# Mutating a minibinder against an SRPBCC domain protein

The starting design is a 64-residue minibinder that rests a helix, the following loop and two strands against a largely hydrophobic face of its target, an SRPBCC domain-containing protein from Microbacteriaceae. Every structure and binding outcome here is predicted, not measured.

Target: MSIVLATTVDISATPDEVWEVLSDFSAYGEWSNFSRIDGSPELGTTLRMRMPGFWFSSTVTAVDEGRELQWSAKLLSAGLFLGEHSFLLSVTDEGTTRVHNTETFSGALTRPFEGFFAGNHSDGGYAAFNQSLKSRVEARVLQASRAGTAGSRMDSMNRE

Starting design: LDLSAFEITARPEFDPERGAEVARLTIRRIGDATEEQRELARLLAAAASIMFAHQPGYEAELEL

A model of the two together, with the target as the first chain:
């Protein structure tokens, strides 16, 4: 039996702009509930996921730039515990980027906690996570568009 | 899995300092436990920490 926490958010940015934030693990402490994520966004890479008060290891299990990022955490075996966290990016008809943020938990160690996630707490805190991501991305886009003067980073306008 | 030596709860609790509900976890030994059963309880605590990682104000009390 699996616990599924699935949320979405629409972000006023391109998929590449969203990807830039999602894949920059070293900066997660600036906007998310992670204190730090050590590792690189490459398939098969081990990540050290640091949260306030604990840490765990995960593995990058999918990377498709601008489209999909997934990592998973396993405790000894998938039969005992497997957490899979997936981000899928798509472009809406309005020209925003929609992020599908899904986490699943499975394995015998999840059973004592199933009741908690069935109630009013079923989003796992991911609605708040999604708003932090949206705010981070949209702030960076706004800052980049206003940073066309001397002393600011001049990105090439590669989307012309 | 034999976790009968442990009391396990996960519930919402109002935190007056945050002004919000938070997730409160307890894993407490209530009977004799072998070393293997204690290791299993530690794995359960690790799983819970991952599962509740994004819950606002998540706290755990562990007596293993």
């Amino acid at each position: 039996m699996s616990i599924v926490l699935a949320t979405t958010v629409d972000i006023s940015a391109t998929p590449d702009e969203v990807w830039e934030v999602l894949s920059d693990f070293s900066a997660y402490g600036e906007w998310s509930n992670f204190s730090r994520i050590d590792g690189s966004p490459e398939l098969g890479t081990t990540l050290r996921m640091r949260m306030p008060g604990f840490w765990f290891s995960s593995t990058v299990t999918a990377v498709d730039e601008g489209r999909e990022l997934q990592w998973s955490a396993k405790l000894l075996s998938a039969g005992l515990f497997l957490g899979e966290h997936s981000f899928l990016l798509s472009v809406t008809d309005e020209g925003t980027t929609r992020v599908h943020n899904t986490e699943t938990f499975s394995g015998a160690l999840t059973r004592p906690f199933e009741g908690f996630f069935a109630g009013n707490h079923s989003d796992g805190g991911y609605a708040a996570f999604n708003q932090s991501l949206k705010s981070r991305v949209e702030a960076r886009v706004l800052q980049a568009s206003r940073a066309g003067t001397a002393g600011s980073r001049m990105d090439s306008m590669n989307r012309e | 899995l034999d976790l009968s030596a442990f009391e396990i709860t996960a519930r919402p609790e109002f935190d007056p300092e945050r002004g919000a509900e938070v997730a409160r976890l307890t894993i407490r030994r209530i009977g004799d436990a072998t070393e293997e059963q204690r290791e299993l309880a530690r794995l359960l605590a690790a799983a819970a920490s991952i599962m509740f990682a994004h819950q606002p104000g998540y706290e755990a009390e562990l007596e293993l």

The binder's helix lies along target Phe81, Leu109 and Phe113, its strands cover target Phe113 and Phe116, and its loop reaches target Phe34 and Tyr126. Each candidate mutates the running best, initially this design. Mutated residues are always the binder's, and their partners are the target's.

1. What follows from p.Leu25His and p.Met51Leu, when Leu25 touches target Phe113 and Met51 nestles among target Phe81, Phe105, Thr110, Phe113 and Phe117? The pair is predicted to impair binding and is dropped. His25 still meets target Phe113, but Leu51 loses target Thr110. Branched leucine may fit less well than flexible methionine, or histidine may be too polar here.

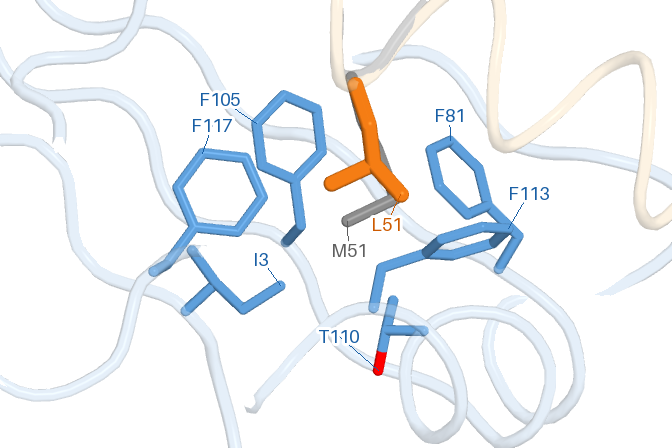
Close-up of p.Met51Leu (old side chain gray, new orange) among target Phe81, Phe105, Thr110, Phe113 and Phe117 (blue). Each close-up shows one of several predicted models, with close polar atoms joined by dashes; the text counts only contacts that most of the models share.

2. Glu21 grazes target His121, and Leu43 leans on target Leu76. How do p.Glu21Ala and p.Leu43Glu fare? The modelled interaction gets weaker, so the starting design stays. Both contacts persist, though binder Ile8 leaves target Phe113. A carboxylate beside leucine is a plausible cost.

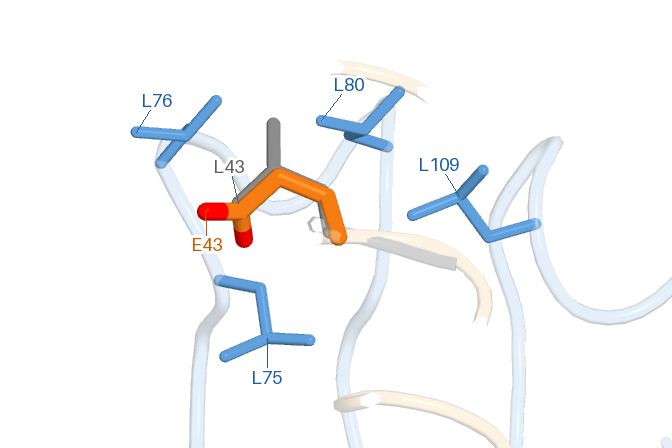
p.Leu43Glu near target Leu75, Leu76, Leu80 and Leu109.

3. Ala10 meets target Phe113 and Phe116, while His54 sits against target Phe34, Gly125, Tyr126 and Phe129. What do p.Ala10Val and p.His54Tyr do? They are expected to enhance affinity, and this candidate becomes the running best. Val10 keeps the same partners, while Tyr54 adds target Asn33 and a hydrogen bond to target His85. Either larger side chain may fill its space better.

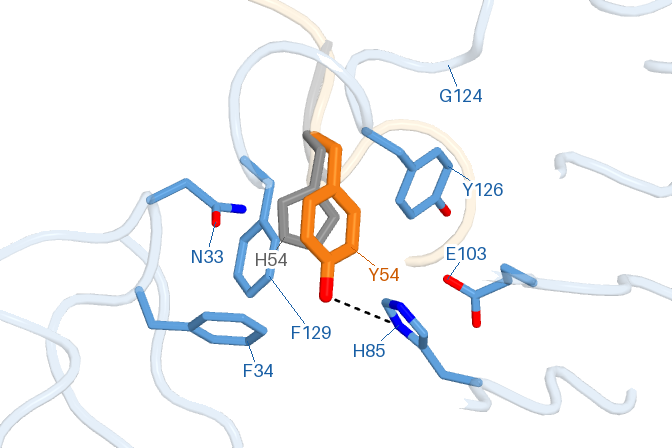
p.His54Tyr with target Asn33, Phe34, His85, Tyr126 and Phe129.

4. What happens with p.Ala48Val, beside target Phe113, and p.Met51Phe, in the pocket lined by target Phe81 and Thr110? Predicted binding suffers greatly, and neither is kept. Phe51 trades those partners for target Leu5, and binder Val10, Leu25 and Leu44 all lose target Phe113. Added bulk at either position probably disturbs the fit.

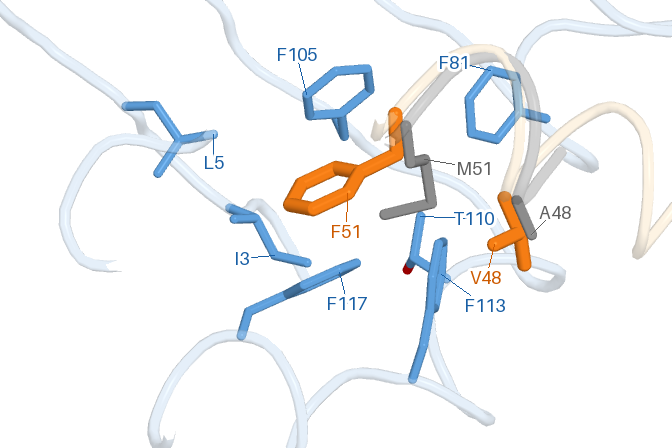
p.Met51Phe and p.Ala48Val with target Leu5, Phe81, Thr110 and Phe113.

5. Leu40 skims target Leu80 and Leu109, and Leu44 touches target Leu109, Pro112 and Phe113. Where do p.Leu40Asn and p.Leu44Ile lead? Expected affinity hardly moves, and the running best stands. Ile44 keeps leucine's partners and Asn40 only brushes target Leu109, suggesting a conservative swap alongside a peripheral one.

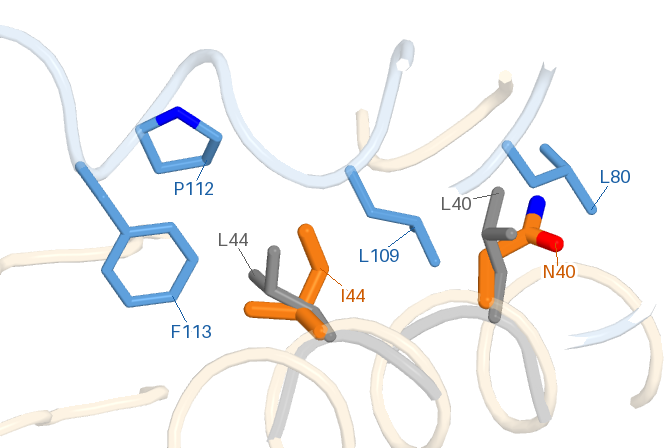
p.Leu44Ile and p.Leu40Asn near target Leu80, Leu109, Pro112 and Phe113.

6. How does the helix respond to p.Ala46Val and p.Ile50Phe, given that Ala46 grazes target Leu75 and Ile50 contacts target Phe56, Leu75 and Phe81? The modelled interaction is about as strong, so neither is adopted. Val46 settles against target Leu75, while Phe50 exchanges it for target Phe54 and Ala73. This patch seems to accept different hydrophobic shapes.

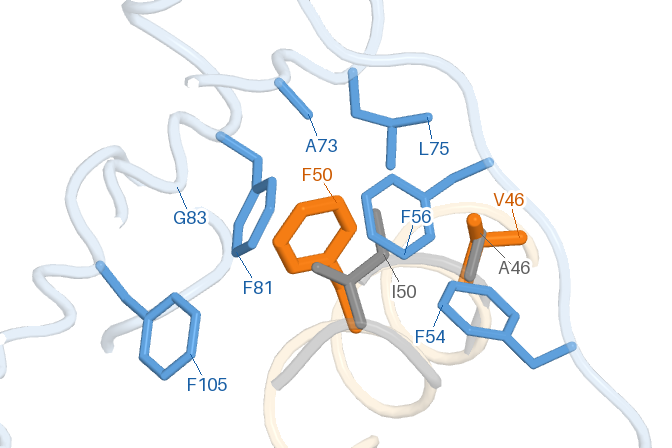
p.Ile50Phe and p.Ala46Val with target Phe54, Phe56, Ala73, Leu75 and Phe81.

7. Met51 occupies its aromatic pocket, and Phe52 lies against target Phe113, Phe116 and Phe117. What comes of p.Met51Tyr with p.Phe52Ile? A large drop in expected affinity rules the pair out. Tyr51 leaves target Phe81 and Thr110 for target Ile3 and His121, and Ile52 retains only target Phe117. A misfitting ring and a missing ring could both contribute.

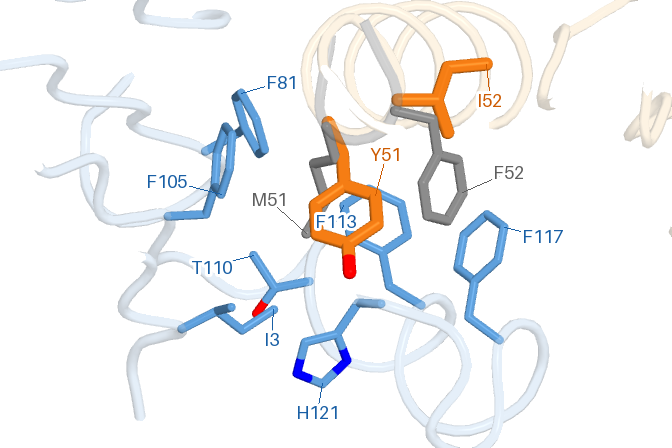
p.Met51Tyr and p.Phe52Ile with target Ile3, Phe81, Phe113, Phe117 and His121.

8. What is the effect of p.Pro12Met and p.Leu43Phe, at residues touching target Phe116 and Leu76 respectively? Predicted binding is essentially unchanged, as is the running best. Met12 also reaches target His121 and Phe43 holds target Leu76, but binder Ala23 and Gln55 lose target Phe116. Gains and losses may cancel.

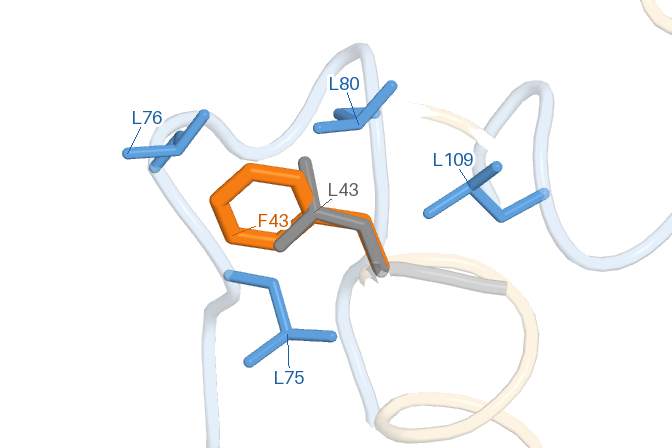
p.Leu43Phe near target Leu75, Leu76, Leu80 and Leu109.

9. Leu44 covers target Leu109, Pro112 and Phe113, and Ala53 has a backbone hydrogen bond to target Asn33. How do p.Leu44Ala and p.Ala53Leu compare? Expected affinity stays level, and they are set aside. Ala44 makes only glancing contact, while Leu53 keeps the bond and adds target Phe34, Met51 and Phe56, perhaps compensating.

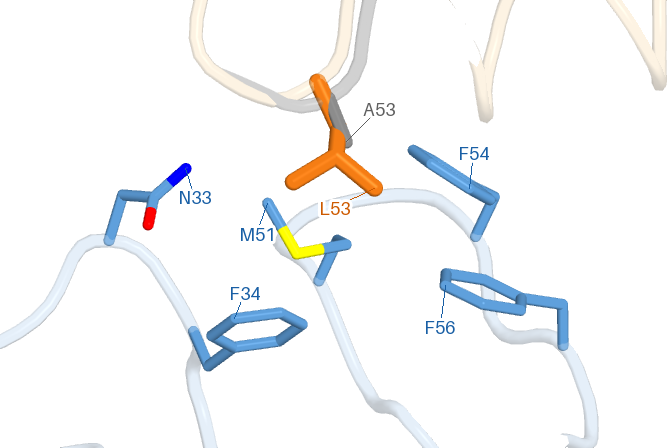
p.Ala53Leu with target Asn33, Phe34, Met51 and Phe56.

10. Ala47 tucks against target Phe81 and Leu109, and Phe52 against target Phe113, Phe116 and Phe117. What results from p.Ala47Gln and p.Phe52Ile? The modelled interaction gets much weaker, and both are discarded. Gln47 hydrogen-bonds to the backbone of target Leu109, but Ile52 has no lasting contact. Lost aromatic packing, a polar group in a greasy site, or both could be responsible.

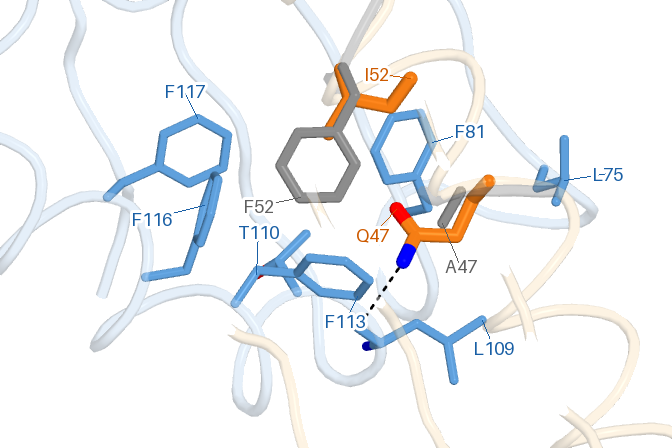
p.Ala47Gln and p.Phe52Ile with target Phe81, Leu109, Phe113, Phe116 and Phe117.

11. What about p.Val10Met, over target Phe113 and Phe116, with p.Met51Tyr in the pocket beside target Phe81? This is predicted to impair binding severely and is not retained. Met10 keeps its partners, whereas Tyr51 loses target Phe81, Thr110 and Phe113 and meets target Leu5 and His121. The recurring shift suggests that rings fit poorly at 51.

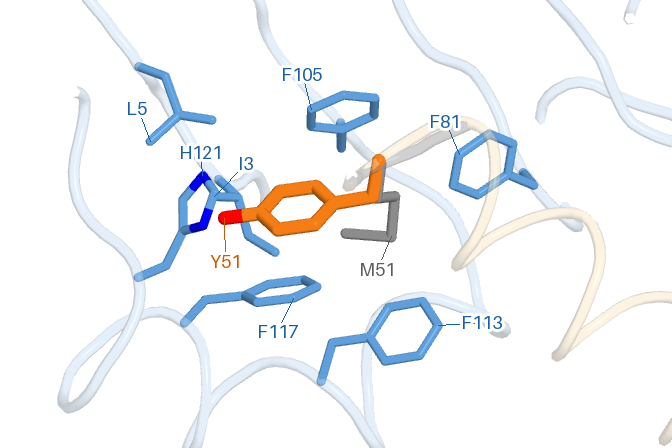
p.Met51Tyr with target Leu5, Phe81, Phe105, Phe113, Phe117 and His121.

12. Ala48 faces target Phe113, and Tyr54 joins target His85 and the nearby aromatics. How do p.Ala48Glu and p.Tyr54Arg turn out? They are expected to reduce affinity sharply, and the running best remains. The binder cannot be placed reliably, so its contacts are unknown. Burying either charge would probably be costly.

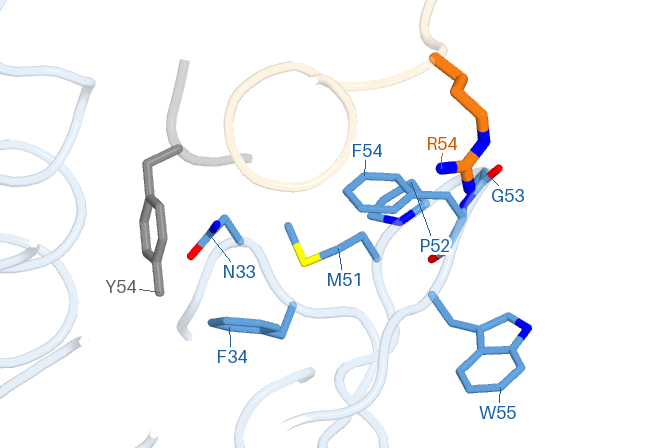
p.Tyr54Arg, laid onto the earlier design's pose, with target Asn33, Phe34, Met51 and Phe54.

13. What do p.Ala53Tyr and p.Gln55Lys bring, where Ala53 bonds to target Asn33 and Gln55 touches target Phe116 and Gly124? Predicted affinity falls, so both are left behind. Tyr53 adds target Phe34, Met51 and Phe56 and hydrogen-bonds to target His85. Lys55 leaves target Gly124 and bonds to the backbone of target His121. These added contacts do not explain the decline.

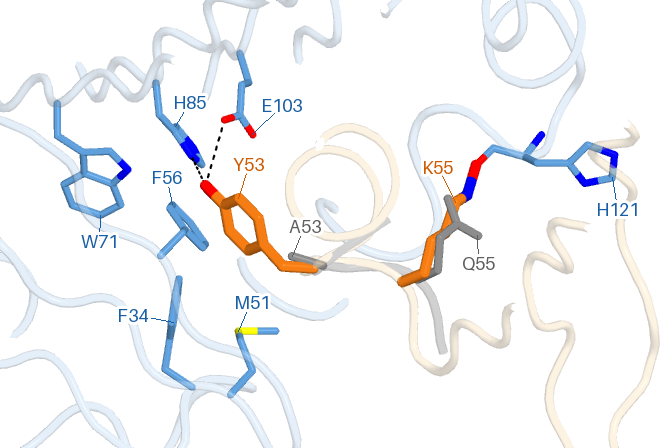
p.Ala53Tyr and p.Gln55Lys with target Phe34, Met51, Phe56, His85 and His121.

14. Ala46 only brushes target Leu75, while Ala48 rests on target Phe113. What follows from p.Ala46Arg and p.Ala48Gly? The pair is predicted to improve binding and becomes the running best. Arg46 lies against target Leu75 and Gly48 scarcely meets target Phe113, while binder Ile8 and Val10 gain target Pro112. Arginine's long stem may add packing, or glycine may let the binder settle closer.

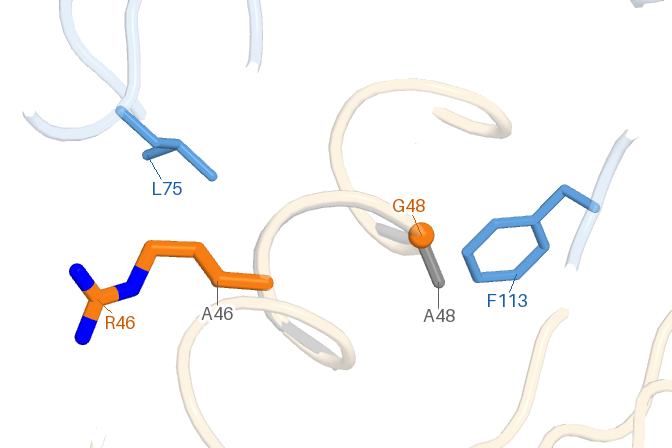
p.Ala46Arg and p.Ala48Gly with target Leu75 and Phe113.

15. Glu21 now hydrogen-bonds to target His121, and Tyr58 skims target Phe113. How do p.Glu21Arg and p.Tyr58Ile fare? They are expected to reduce affinity and are not kept. Ile58 remains marginal, while Arg21 finds no steady partner. Losing the acid's hydrogen bond is a plausible cause.

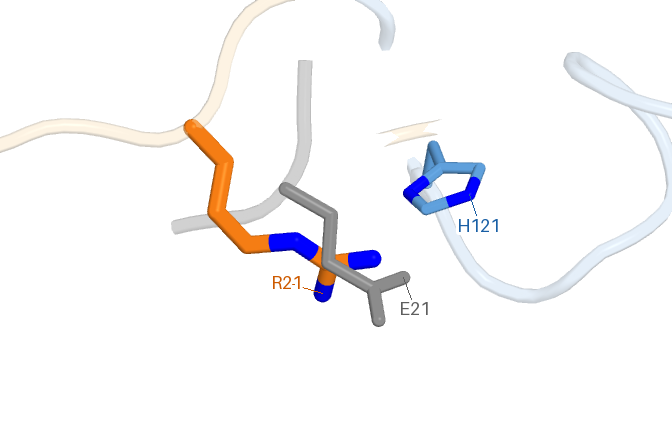
p.Glu21Arg beside target His121.

16. What happens with p.Ser49Leu, next to target Phe54, and p.Tyr54Leu, at the residue bonded to target His85? The modelled interaction holds roughly steady, leaving the running best in place. Leu49 keeps target Phe54, and Leu54 loses the bond but still contacts target Phe34, Tyr126 and Phe129. Hydrophobic filling may matter more than that bond, unless Leu49 compensates.

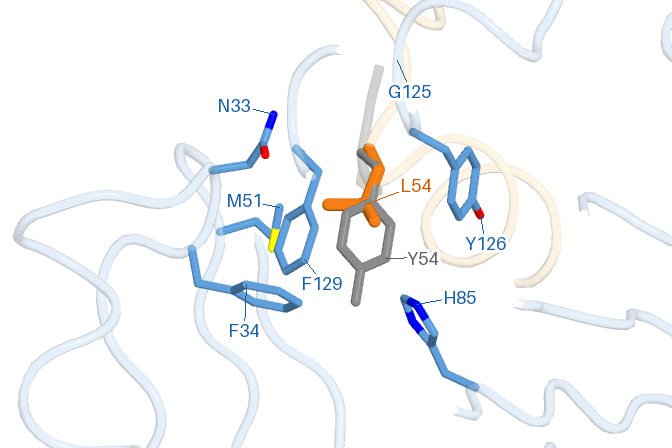
p.Tyr54Leu with target Phe34, His85, Tyr126 and Phe129.

17. Leu43 touches target Leu76, and Gln55 now hydrogen-bonds to target Ser122. Where do p.Leu43Ile and p.Gln55Val lead? The modelled interaction weakens, and both are dropped. Ile43 adds target Leu75 and Leu109, but Val55 merely touches target Gly124, and binder Glu21 loses its bond to target His121. The lost polar links may outweigh the added packing.

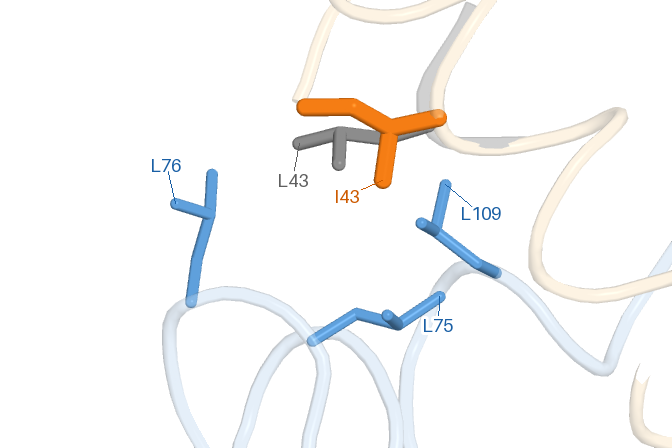
p.Leu43Ile with target Leu75, Leu76 and Leu109.

18. Val22 grazes target Phe116, and Ala47 fits against target Phe81 and Leu109. What comes of p.Val22Gly and p.Ala47Glu? Expected affinity drops steeply, and the running best stays. Glu47 reaches target Phe113 and bonds to the backbone of target Thr110, which binder Met51 no longer touches. A buried charge is a likely penalty, though glycine may also loosen the strand.

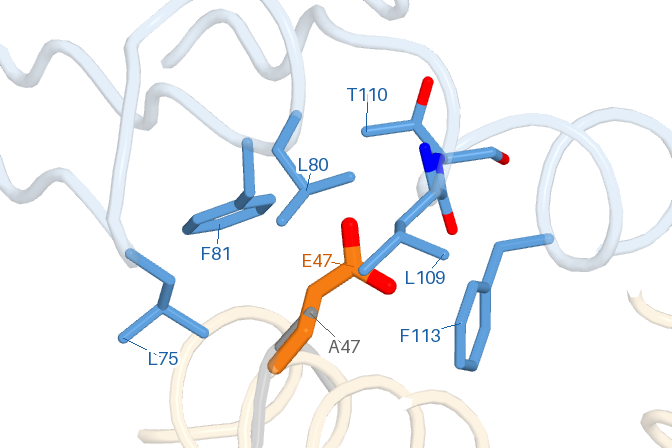
p.Ala47Glu with target Phe81, Leu109, Thr110 and Phe113.

The best design overall is candidate 14, carrying p.Ala10Val, p.Ala46Arg, p.Ala48Gly and p.His54Tyr. It is predicted to bind far better than the start, with a confidently modelled interface.

Final design: LDLSAFEITVRPEFDPERGAEVARLTIRRIGDATEEQRELARLLARAGSIMFAYQPGYEAELEL

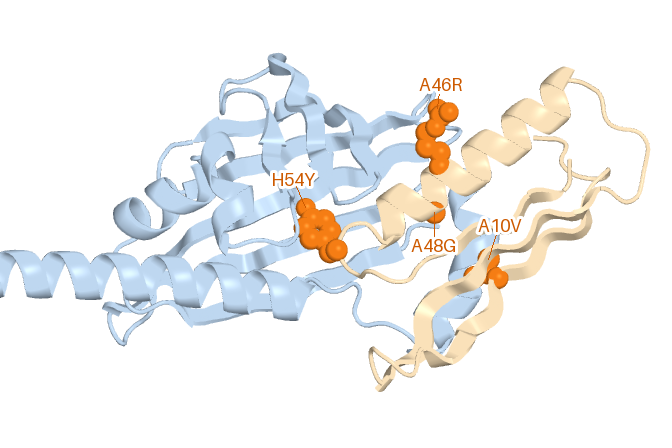
The final complex, with the target pale blue, the binder pale orange and side chains that differ from the start as orange spheres.

Because mutations came in pairs, individual preferences are inferences. The predictions favor a hydrophobic core: flexible Met51 in the pocket around target Phe81 and Phe105, aromatic Phe52 against target Phe113, Phe116 and Phe117, and tyrosine, or perhaps leucine, at 54 beside target Tyr126. Binder positions 47 and 48 appear to need small residues, while 10, 43 and 50 suit hydrophobic ones. At the rim, the predictions favor Arg46 along target Leu75, with Glu21 and Gln55 hydrogen-bonding to target His121 and Ser122. They argue against rings at 51, isoleucine at 52, bulk at 47 or 48, and charges at 43, 47, 48 or 54.